Target, a secretion system C-terminal sorting domain-containing protein from Bacteroidota: MINIKNKEAEVCSLMVVDMNGRVCYETHLQPFDDLTLDISTLFRGIYTLIFKTTNTKLVQQIVKFW

Starting antibody Fv: VH: QVQLVQSGAEVKKPGSSVKVSCKASGGDFSYDFTSWVRQAPGQGLEWMGGIIAVNGVANYAQKFQGRVTITADESTSTAYMELSSLRSEDTAVYYCARSDFESGITQAAYWGRGTLVTVSS VL: DIQMTQSPSTLSASVGDRVTITCRASEGIDDYLAWYQQKPGKAPKLLIYKASNLLSGVPSRFSGSRSGTEFTLTISSLQPDDFATYYCQQISPYGVTFGGGTKVEIK

Co-folded model of the target and the binder:
Amino acid sequence: MINIKNKEAEVCSLMVVDMNGRVCYETHLQPFDDLTLDISTLFRGIYTLIFKTTNTKLVQQIVKFW
Amino acid sequence: QVQLVQSGAEVKKPGSSVKVSCKASGGDFSYDFTSWVRQAPGQGLEWMGGIIAVNGVANYAQKFQGRVTITADESTSTAYMELSSLRSEDTAVYYCARSDFESGITQAAYWGRGTLVTVSS
Amino acid sequence: DIQMTQSPSTLSASVGDRVTITCRASEGIDDYLAWYQQKPGKAPKLLIYKASNLLSGVPSRFSGSRSGTEFTLTISSLQPDDFATYYCQQISPYGVTFGGGTKVEIK
Repeated sequence: MINIKNKEAEVCSLMVVDMNGRVCYETHLQPFDDLTLDISTLFRGIYTLIFKTTNTKLVQQIVKFW
Repeated sequence: QVQLVQSGAEVKKPGSSVKVSCKASGGDFSYDFTSWVRQAPGQGLEWMGGIIAVNGVANYAQKFQGRVTITADESTSTAYMELSSLRSEDTAVYYCARSDFESGITQAAYWGRGTLVTVSS
Repeated sequence: DIQMTQSPSTLSASVGDRVTITCRASEGIDDYLAWYQQKPGKAPKLLIYKASNLLSGVPSRFSGSRSGTEFTLTISSLQPDDFATYYCQQISPYGVTFGGGTKVEIK
């Protein structure tokens, strides 16, 4: 389980991308909203989280050990 | 409008290395998936590996693990593929390709024109 | 790695024919399959992504479908511009592979 907060005053898109370029999950977060992301169905590995609004792009790397 | 411009053709001797560049304009170089695909004369397409530039983590097809290095330079919007210990079987056209995540396109939506690498003694 | 068996390897057809090309995955890949068209001397061109989504600008005579691990590209009425080689590509957590290709030739 991973907790994600949209700290922006805009709707944020979220994508989770694996190391092969596969988009494993995609959603949108309302301004200032929280999400608990369930990663239990993902394979072990490194994932890139991409957060985007009209004016900002942020990236976070996550590692799933099991 | 995304464009991918690849470096020019190369002739290499066996045992050497080649580094092919792929300069992007337009689109979202840092956040899209850039991949490398090769095609030997008269043969099919072969995926070599790929990278998301912003985190710098590359992944490789098992066949090329240990011989290929894929890197990206965000400041120049350029991806690189380096293949070492070249053999005649590595003679091929090398393509770079890119996804378009903003449009929801997870596979390679944009392609370079290819770089011919010839390995001969 | 997941094996992609693409058939037929060569297909002879006439303008106006309905053409069907098949790729079978050795294991489940959900809908992470794409179809590409390639003409001699040119880079591949994406037609269909995620099994059935037609890329903008691709003619509506192209369609993709899935039944389990079997994926089909259909050209409903073949046009002169459609004589080319077609490749499927899968993406799975285990890797990325292309099918062997299908050359569509004029009969």

The site combines a largely hydrophobic strand surface (M15, V17, I46, T48, I50, V59), the lysines K52 and K57, a loop running from D18 to V23, and F43 in another loop. Target residues carry no prefix, while H: and L: mark the binder's heavy and light chains, numbered sequentially rather than by an antibody scheme. All structures and binding effects here come from computation, not measurement. Each variant is compared with its parent, the best design so far.

## Variant 1: Light-chain loops

What happens with L:Y32H in CDR-L1 and L:S92I in CDR-L3? Predicted binding is reduced. The histidine still lies against R22 and adds a hydrogen bond to it, but loses the tyrosine's bond to the V23 backbone, perhaps for lack of reach. L:I92 keeps the backbone hydrogen bond to N20, though either substitution could contribute to the loss.

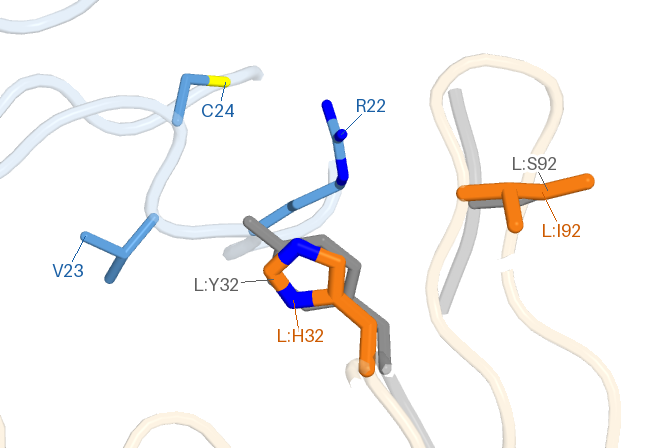
L:Y32H and L:S92I are shown near R22, V23 and C24, with old side chains gray, new ones orange and target residues blue. In every panel, a dashed line is a polar contact in that particular model; a bond that most other predictions lack is treated as absent in the text.

## Variant 2: Two rings and a charge

How do H:Y31T, H:F101V and L:D30N fare together? They rank worse. In CDR-H1, threonine keeps I50 and K57 but gives up V59. In CDR-H3, valine reaches only M15, where phenylalanine also covers V17 and V23. Neutral L:N30 loses the salt bridge to R22. A new hydrogen bond from H:S30 to K57 apparently cannot make up for these losses.

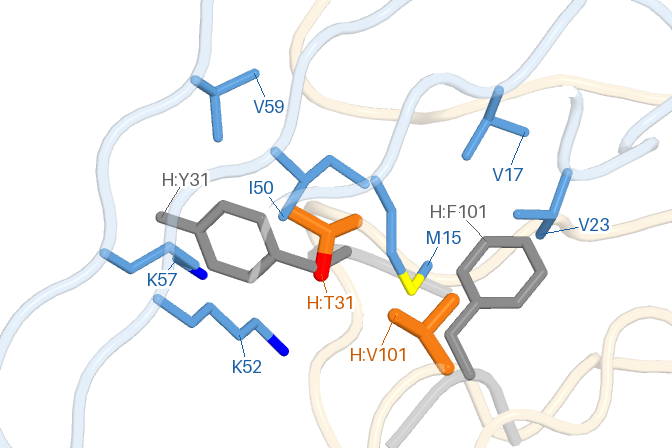
H:Y31T and H:F101V appear with M15, V17, V23, I50, K57 and V59.

## Variant 3: CDR-H1 and CDR-H2

What follows from H:F33S with H:A58L? The pair is predicted to impair binding severely, and no reliable bound structure emerges. In the parent, H:F33 rests on M19, N20 and G21, while H:A58 only grazes M19. Glycine leaves room for a ring to lie close to the backbone, so serine may open a gap, although the leucine could also be responsible.

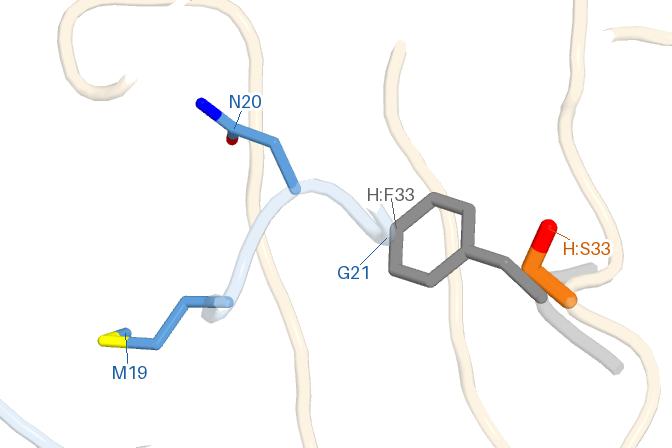
H:F33S is shown beside M19, N20 and G21.

## Variant 4: Alanine to threonine

What does H:A58T do alone? It ranks better, and this variant becomes the parent. Threonine adds a hydroxyl and a branched shape to CDR-H2, yet like alanine it only brushes M19. The contacts do not explain the gain.

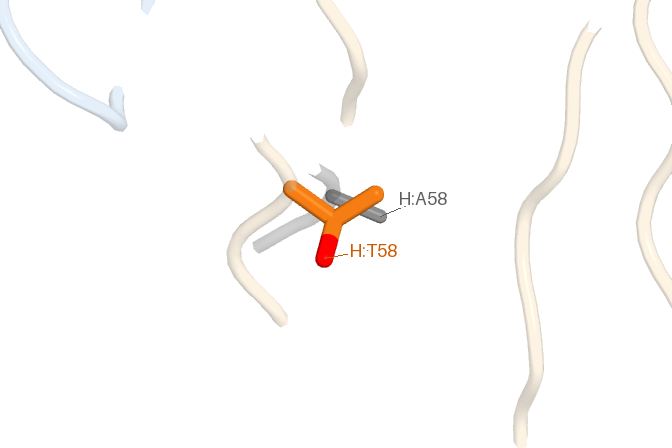
H:A58T is shown with no target residue close enough to draw.

## Variant 5: Longer polar side chains

How does the new parent respond to H:N55R and L:S92N? Predicted binding is greatly reduced. The arginine in CDR-H2 trades a hydrogen bond to T48 for one to the V59 backbone, and lies along V59 and Q61. L:N92 retains the backbone bond to N20. Elsewhere, H:F33 loses M19 and H:V57 loses I46, suggesting that fitting the longer side chains disturbs existing packing.

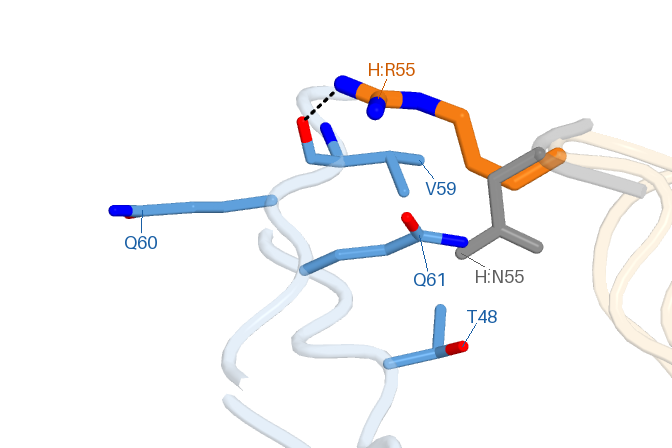
H:N55R appears with T48, V59, Q60 and Q61.

## Variant 6: Leucine and lysine

What about H:N59L in CDR-H2 with L:Y32K? This variant ranks far worse and cannot be placed on the target with confidence. The parent's H:N59 touches M19 and hydrogen-bonds to N20, a bond that leucine's side chain cannot make. Lysine removes the tyrosine that bonds to the V23 backbone and could be repelled by R22. Either change may loosen the hold on this loop.

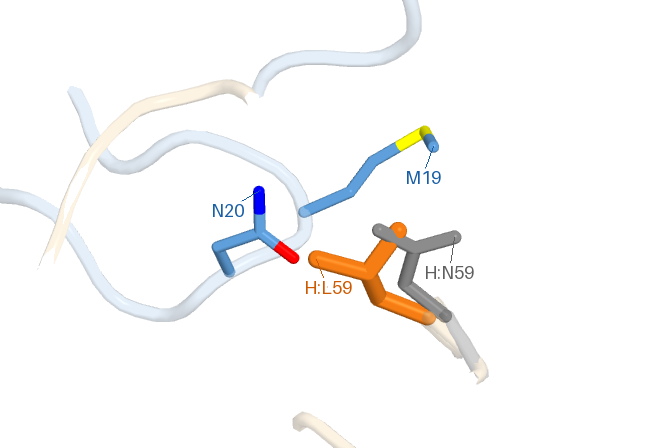
H:N59L is laid onto the parent's pose beside M19 and N20.

## Variant 7: Exchanging polarity

Do H:N55V and L:I91E help or hurt? They are expected to hurt badly, and the bound arrangement is uncertain. Valine cannot supply the asparagine's hydrogen bond to T48. In CDR-L3, the parent's L:I91 sits against N20 and R22. Glutamate might seem a natural partner for arginine, but burying a charge in place of a hydrocarbon can be costly.

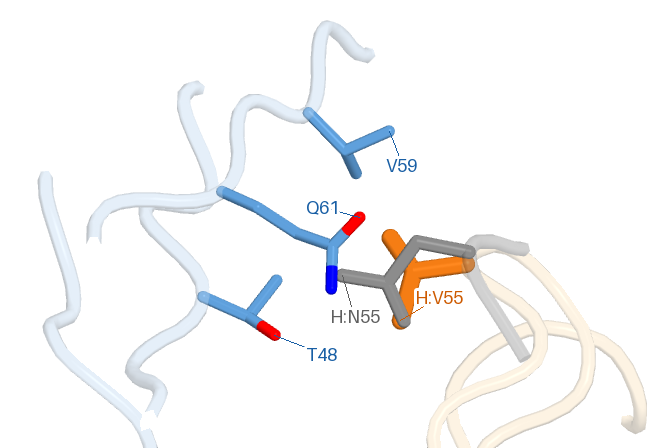
H:N55V is shown near T48, V59 and Q61.

## Variant 8: Three loops at once

What comes of H:I52L, H:E102D and L:P93G? Predicted binding is improved, and all three substitutions pass into the parent. H:E102, paired with K52 at the start, has no stable contact by this stage, whereas the shorter aspartate forms salt bridges with both K52 and K57. H:L52 keeps T48 but lets go of V17, and glycine largely gives up the proline's packing against R22 and F43. H:D28 also loses K52, and H:Y31 loses I50. The new charge pairing may outweigh these losses, but no substitution is tested alone.

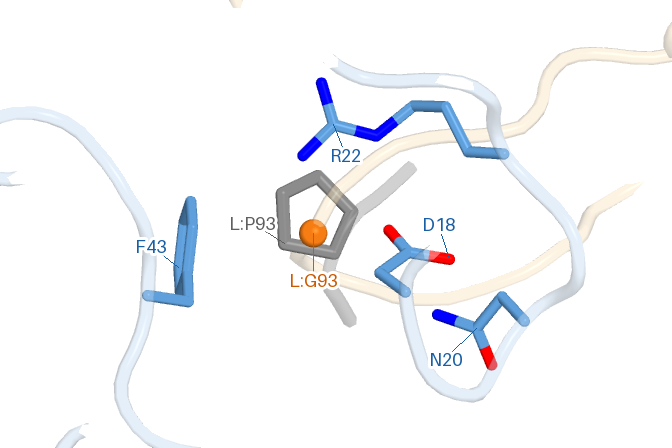
L:P93G appears with D18, N20, R22 and F43.

## Variant 9: CDR-L2

Does L:N53T make a difference? Predicted binding is essentially unchanged, so the parent stays. Neither asparagine nor threonine makes lasting contact with the target, which probably explains the tolerance.

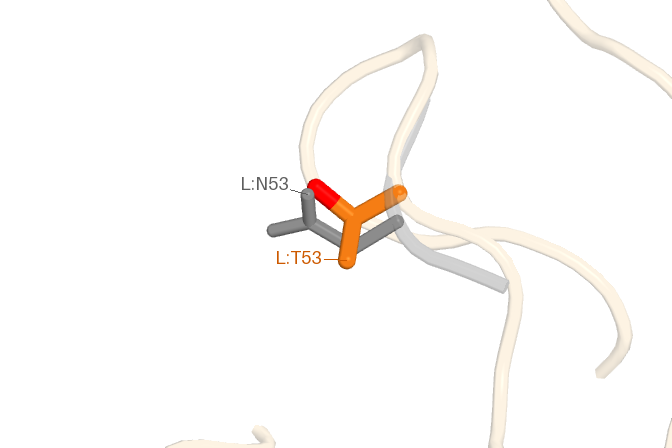
L:N53T is shown with no target residue near enough to include.

## Variant 10: Tyrosine to phenylalanine

What is the effect of H:Y31F? The variant ranks about the same and is not kept. Phenylalanine preserves the packing against K57 and V59 but lacks the hydrogen bond to the K57 backbone. The ring therefore seems to matter more than its hydroxyl.

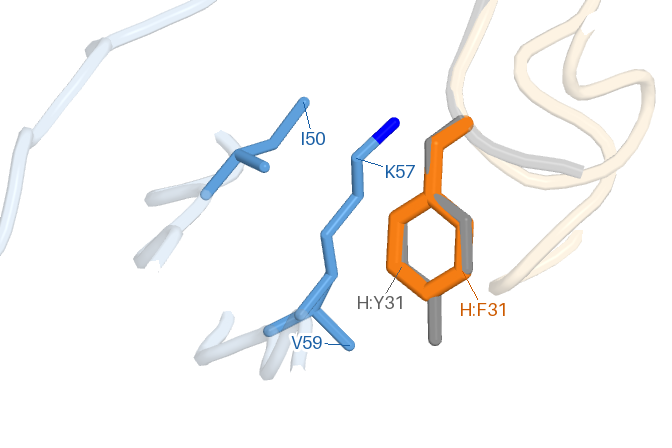
H:Y31F is shown beside I50, K57 and V59.

## Variant 11: Two arginines and an isoleucine

How do H:V54R, H:D102R and L:G95I compare with the parent? They are expected to reduce affinity sharply, and the binder shifts on the target. H:R54 leaves V59 and only skims Q61, while L:I95 loses glycine's faint contact with N20. H:R102 lies against K57 and V59 and bonds to the K57 backbone, but both lysine salt bridges are gone.

In the shifted pose, H:D28 and H:Y31 lose K57, H:Y31 gains Q61, and H:L52 moves from T48 to M19 and I46. Reversing the charge beside the lysines is a plausible contributor.

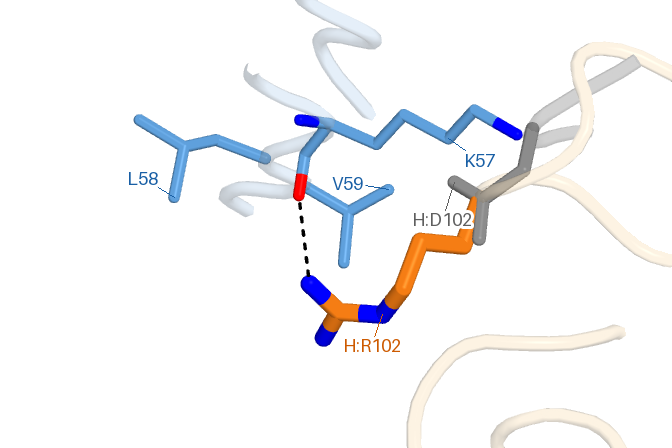
H:D102R appears with K57, L58 and V59, with the parent laid onto the new pose.

## Variant 12: Within CDR-L3

Where do L:G93L and L:V96T leave the design? It ranks far worse. Leucine gains packing with F43 and a backbone hydrogen bond to N20, but the more polar threonine retains little of valine's contact with N20. L:I91 also loses N20 and H:D102 loses K57, while H:D28 and H:Y31 pick up K52. Snug packing around N20 may be worth more than the added contacts.

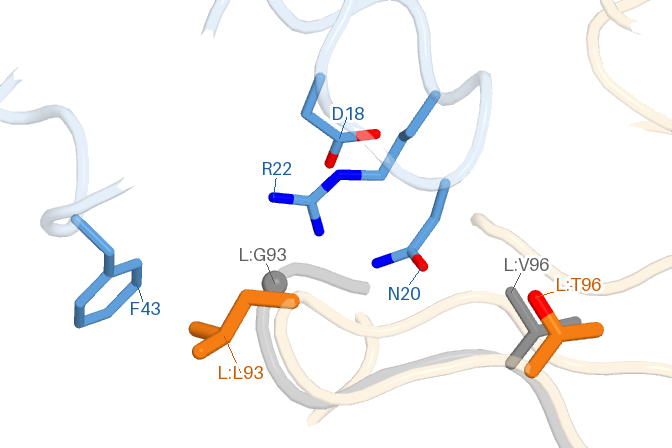
L:G93L and L:V96T are shown with D18, N20, R22 and F43.

## Variant 13: Charge and bulk

What do H:V57E in CDR-H2 and H:T106Y in CDR-H3 bring? Predicted binding is strongly reduced, with no trustworthy model of the complex. In the parent, H:V57 nestles against M19 and I46, a nonpolar setting that probably disfavors glutamate. H:T106 rests on V23, where a tyrosine may be too large. The two effects cannot be separated.

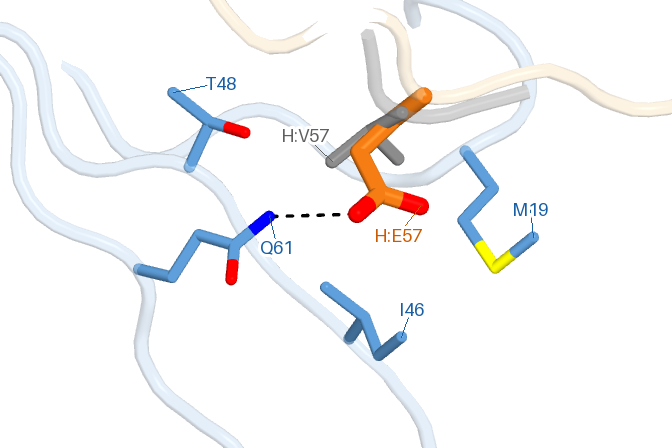
H:V57E appears near M19, I46, T48 and Q61.

## Variant 14: Small side chains

How does H:T58A perform alongside L:G93S? The pair is predicted to impair binding. Serine makes firmer contact with F43 than glycine does, and H:A58 remains at the fringe of M19. These contacts offer no clear cause, but undoing the earlier favorable H:A58T may account for some of the decline.

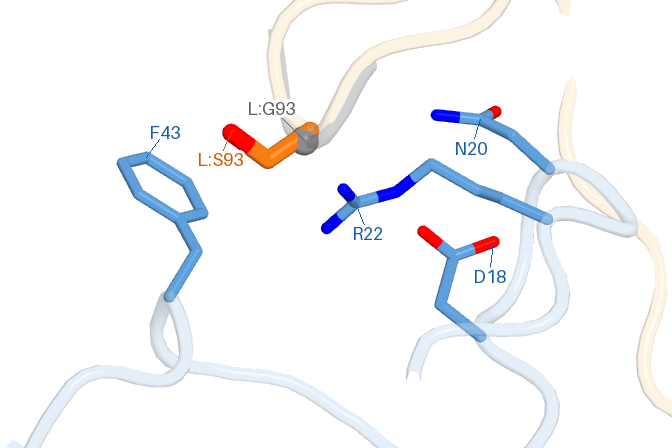
L:G93S is shown beside D18, N20, R22 and F43.

## Variant 15: The flanks of CDR-H3

What results from H:S99I with H:Q107H? The pair is expected to enhance affinity, and both are kept. Neither original residue has steady contact with the target, nor does the histidine, and the isoleucine just grazes G21. However, H:F101 now also packs against G21, while H:T106 loses V23. The substitutions may act indirectly by adjusting the loop's shape.

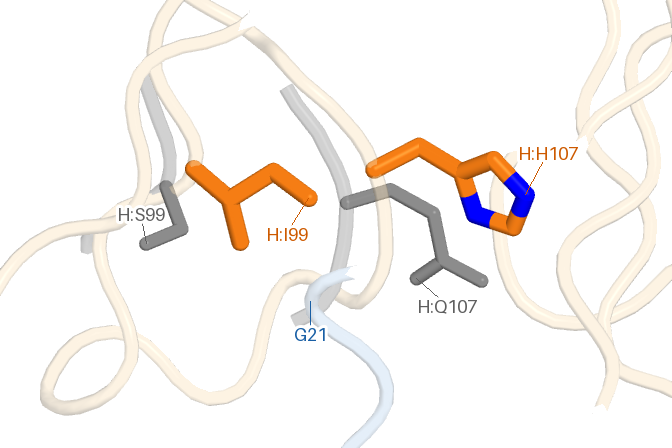
H:S99I and H:Q107H appear with G21.

## What the target wants

Variant 15 is the best design, carrying H:I52L, H:A58T, H:S99I, H:E102D, H:Q107H and L:P93G. It ranks far better than the start, and its interface is predicted with confidence.

Its sequence: VH: QVQLVQSGAEVKKPGSSVKVSCKASGGDFSYDFTSWVRQAPGQGLEWMGGILAVNGVTNYAQKFQGRVTITADESTSTAYMELSSLRSEDTAVYYCARIDFDSGITHAAYWGRGTLVTVSS VL: DIQMTQSPSTLSASVGDRVTITCRASEGIDDYLAWYQQKPGKAPKLLIYKASNLLSGVPSRFSGSRSGTEFTLTISSLQPDDFATYYCQQISGYGVTFGGGTKVEIK

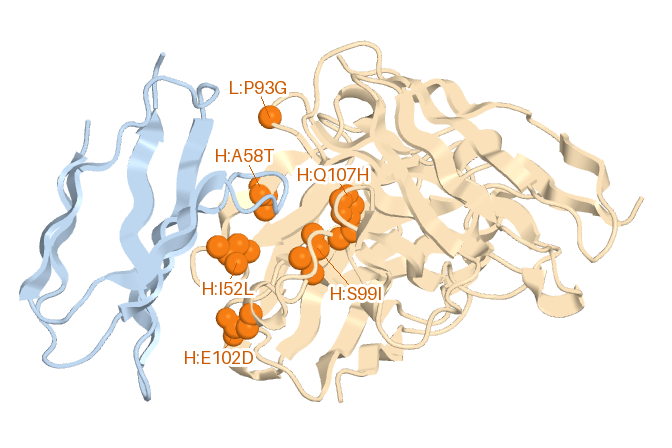
The whole final complex shows the target in pale blue, the binder in pale orange and side chains that differ from the start as orange spheres.

The predictions favor aromatic and aliphatic cover over the strands: H:F101 on M15, V17 and I50 as well as nearby G21 and V23, tyrosine or phenylalanine at H:31 on K57 and V59, H:V54 on V59, and H:V57 on M19 and I46. H:L52 and the short, polar H:N55 meet T48. Acidic side chains suit the lysines, with H:D102 bridging K52 and K57 and H:D28 also pairing with K57.

Around the D18 to V23 loop, the favored design keeps the rings of H:F33 and L:Y32, hydrogen bonds to N20 from H:N59 and the L:S92 backbone, and nonpolar L:I91 and L:V96, with L:Y94 on neighboring F43. It also retains H:T58, H:I99, H:H107 and L:G93, despite their having little or no direct contact.

The predictions argue against shrinking the aromatic residues, replacing H:N55 or H:N59, putting charge into nonpolar packing sites, and facing the target's basic residues with positive side chains. These cautions come from combined substitutions, so each is less certain for any single position.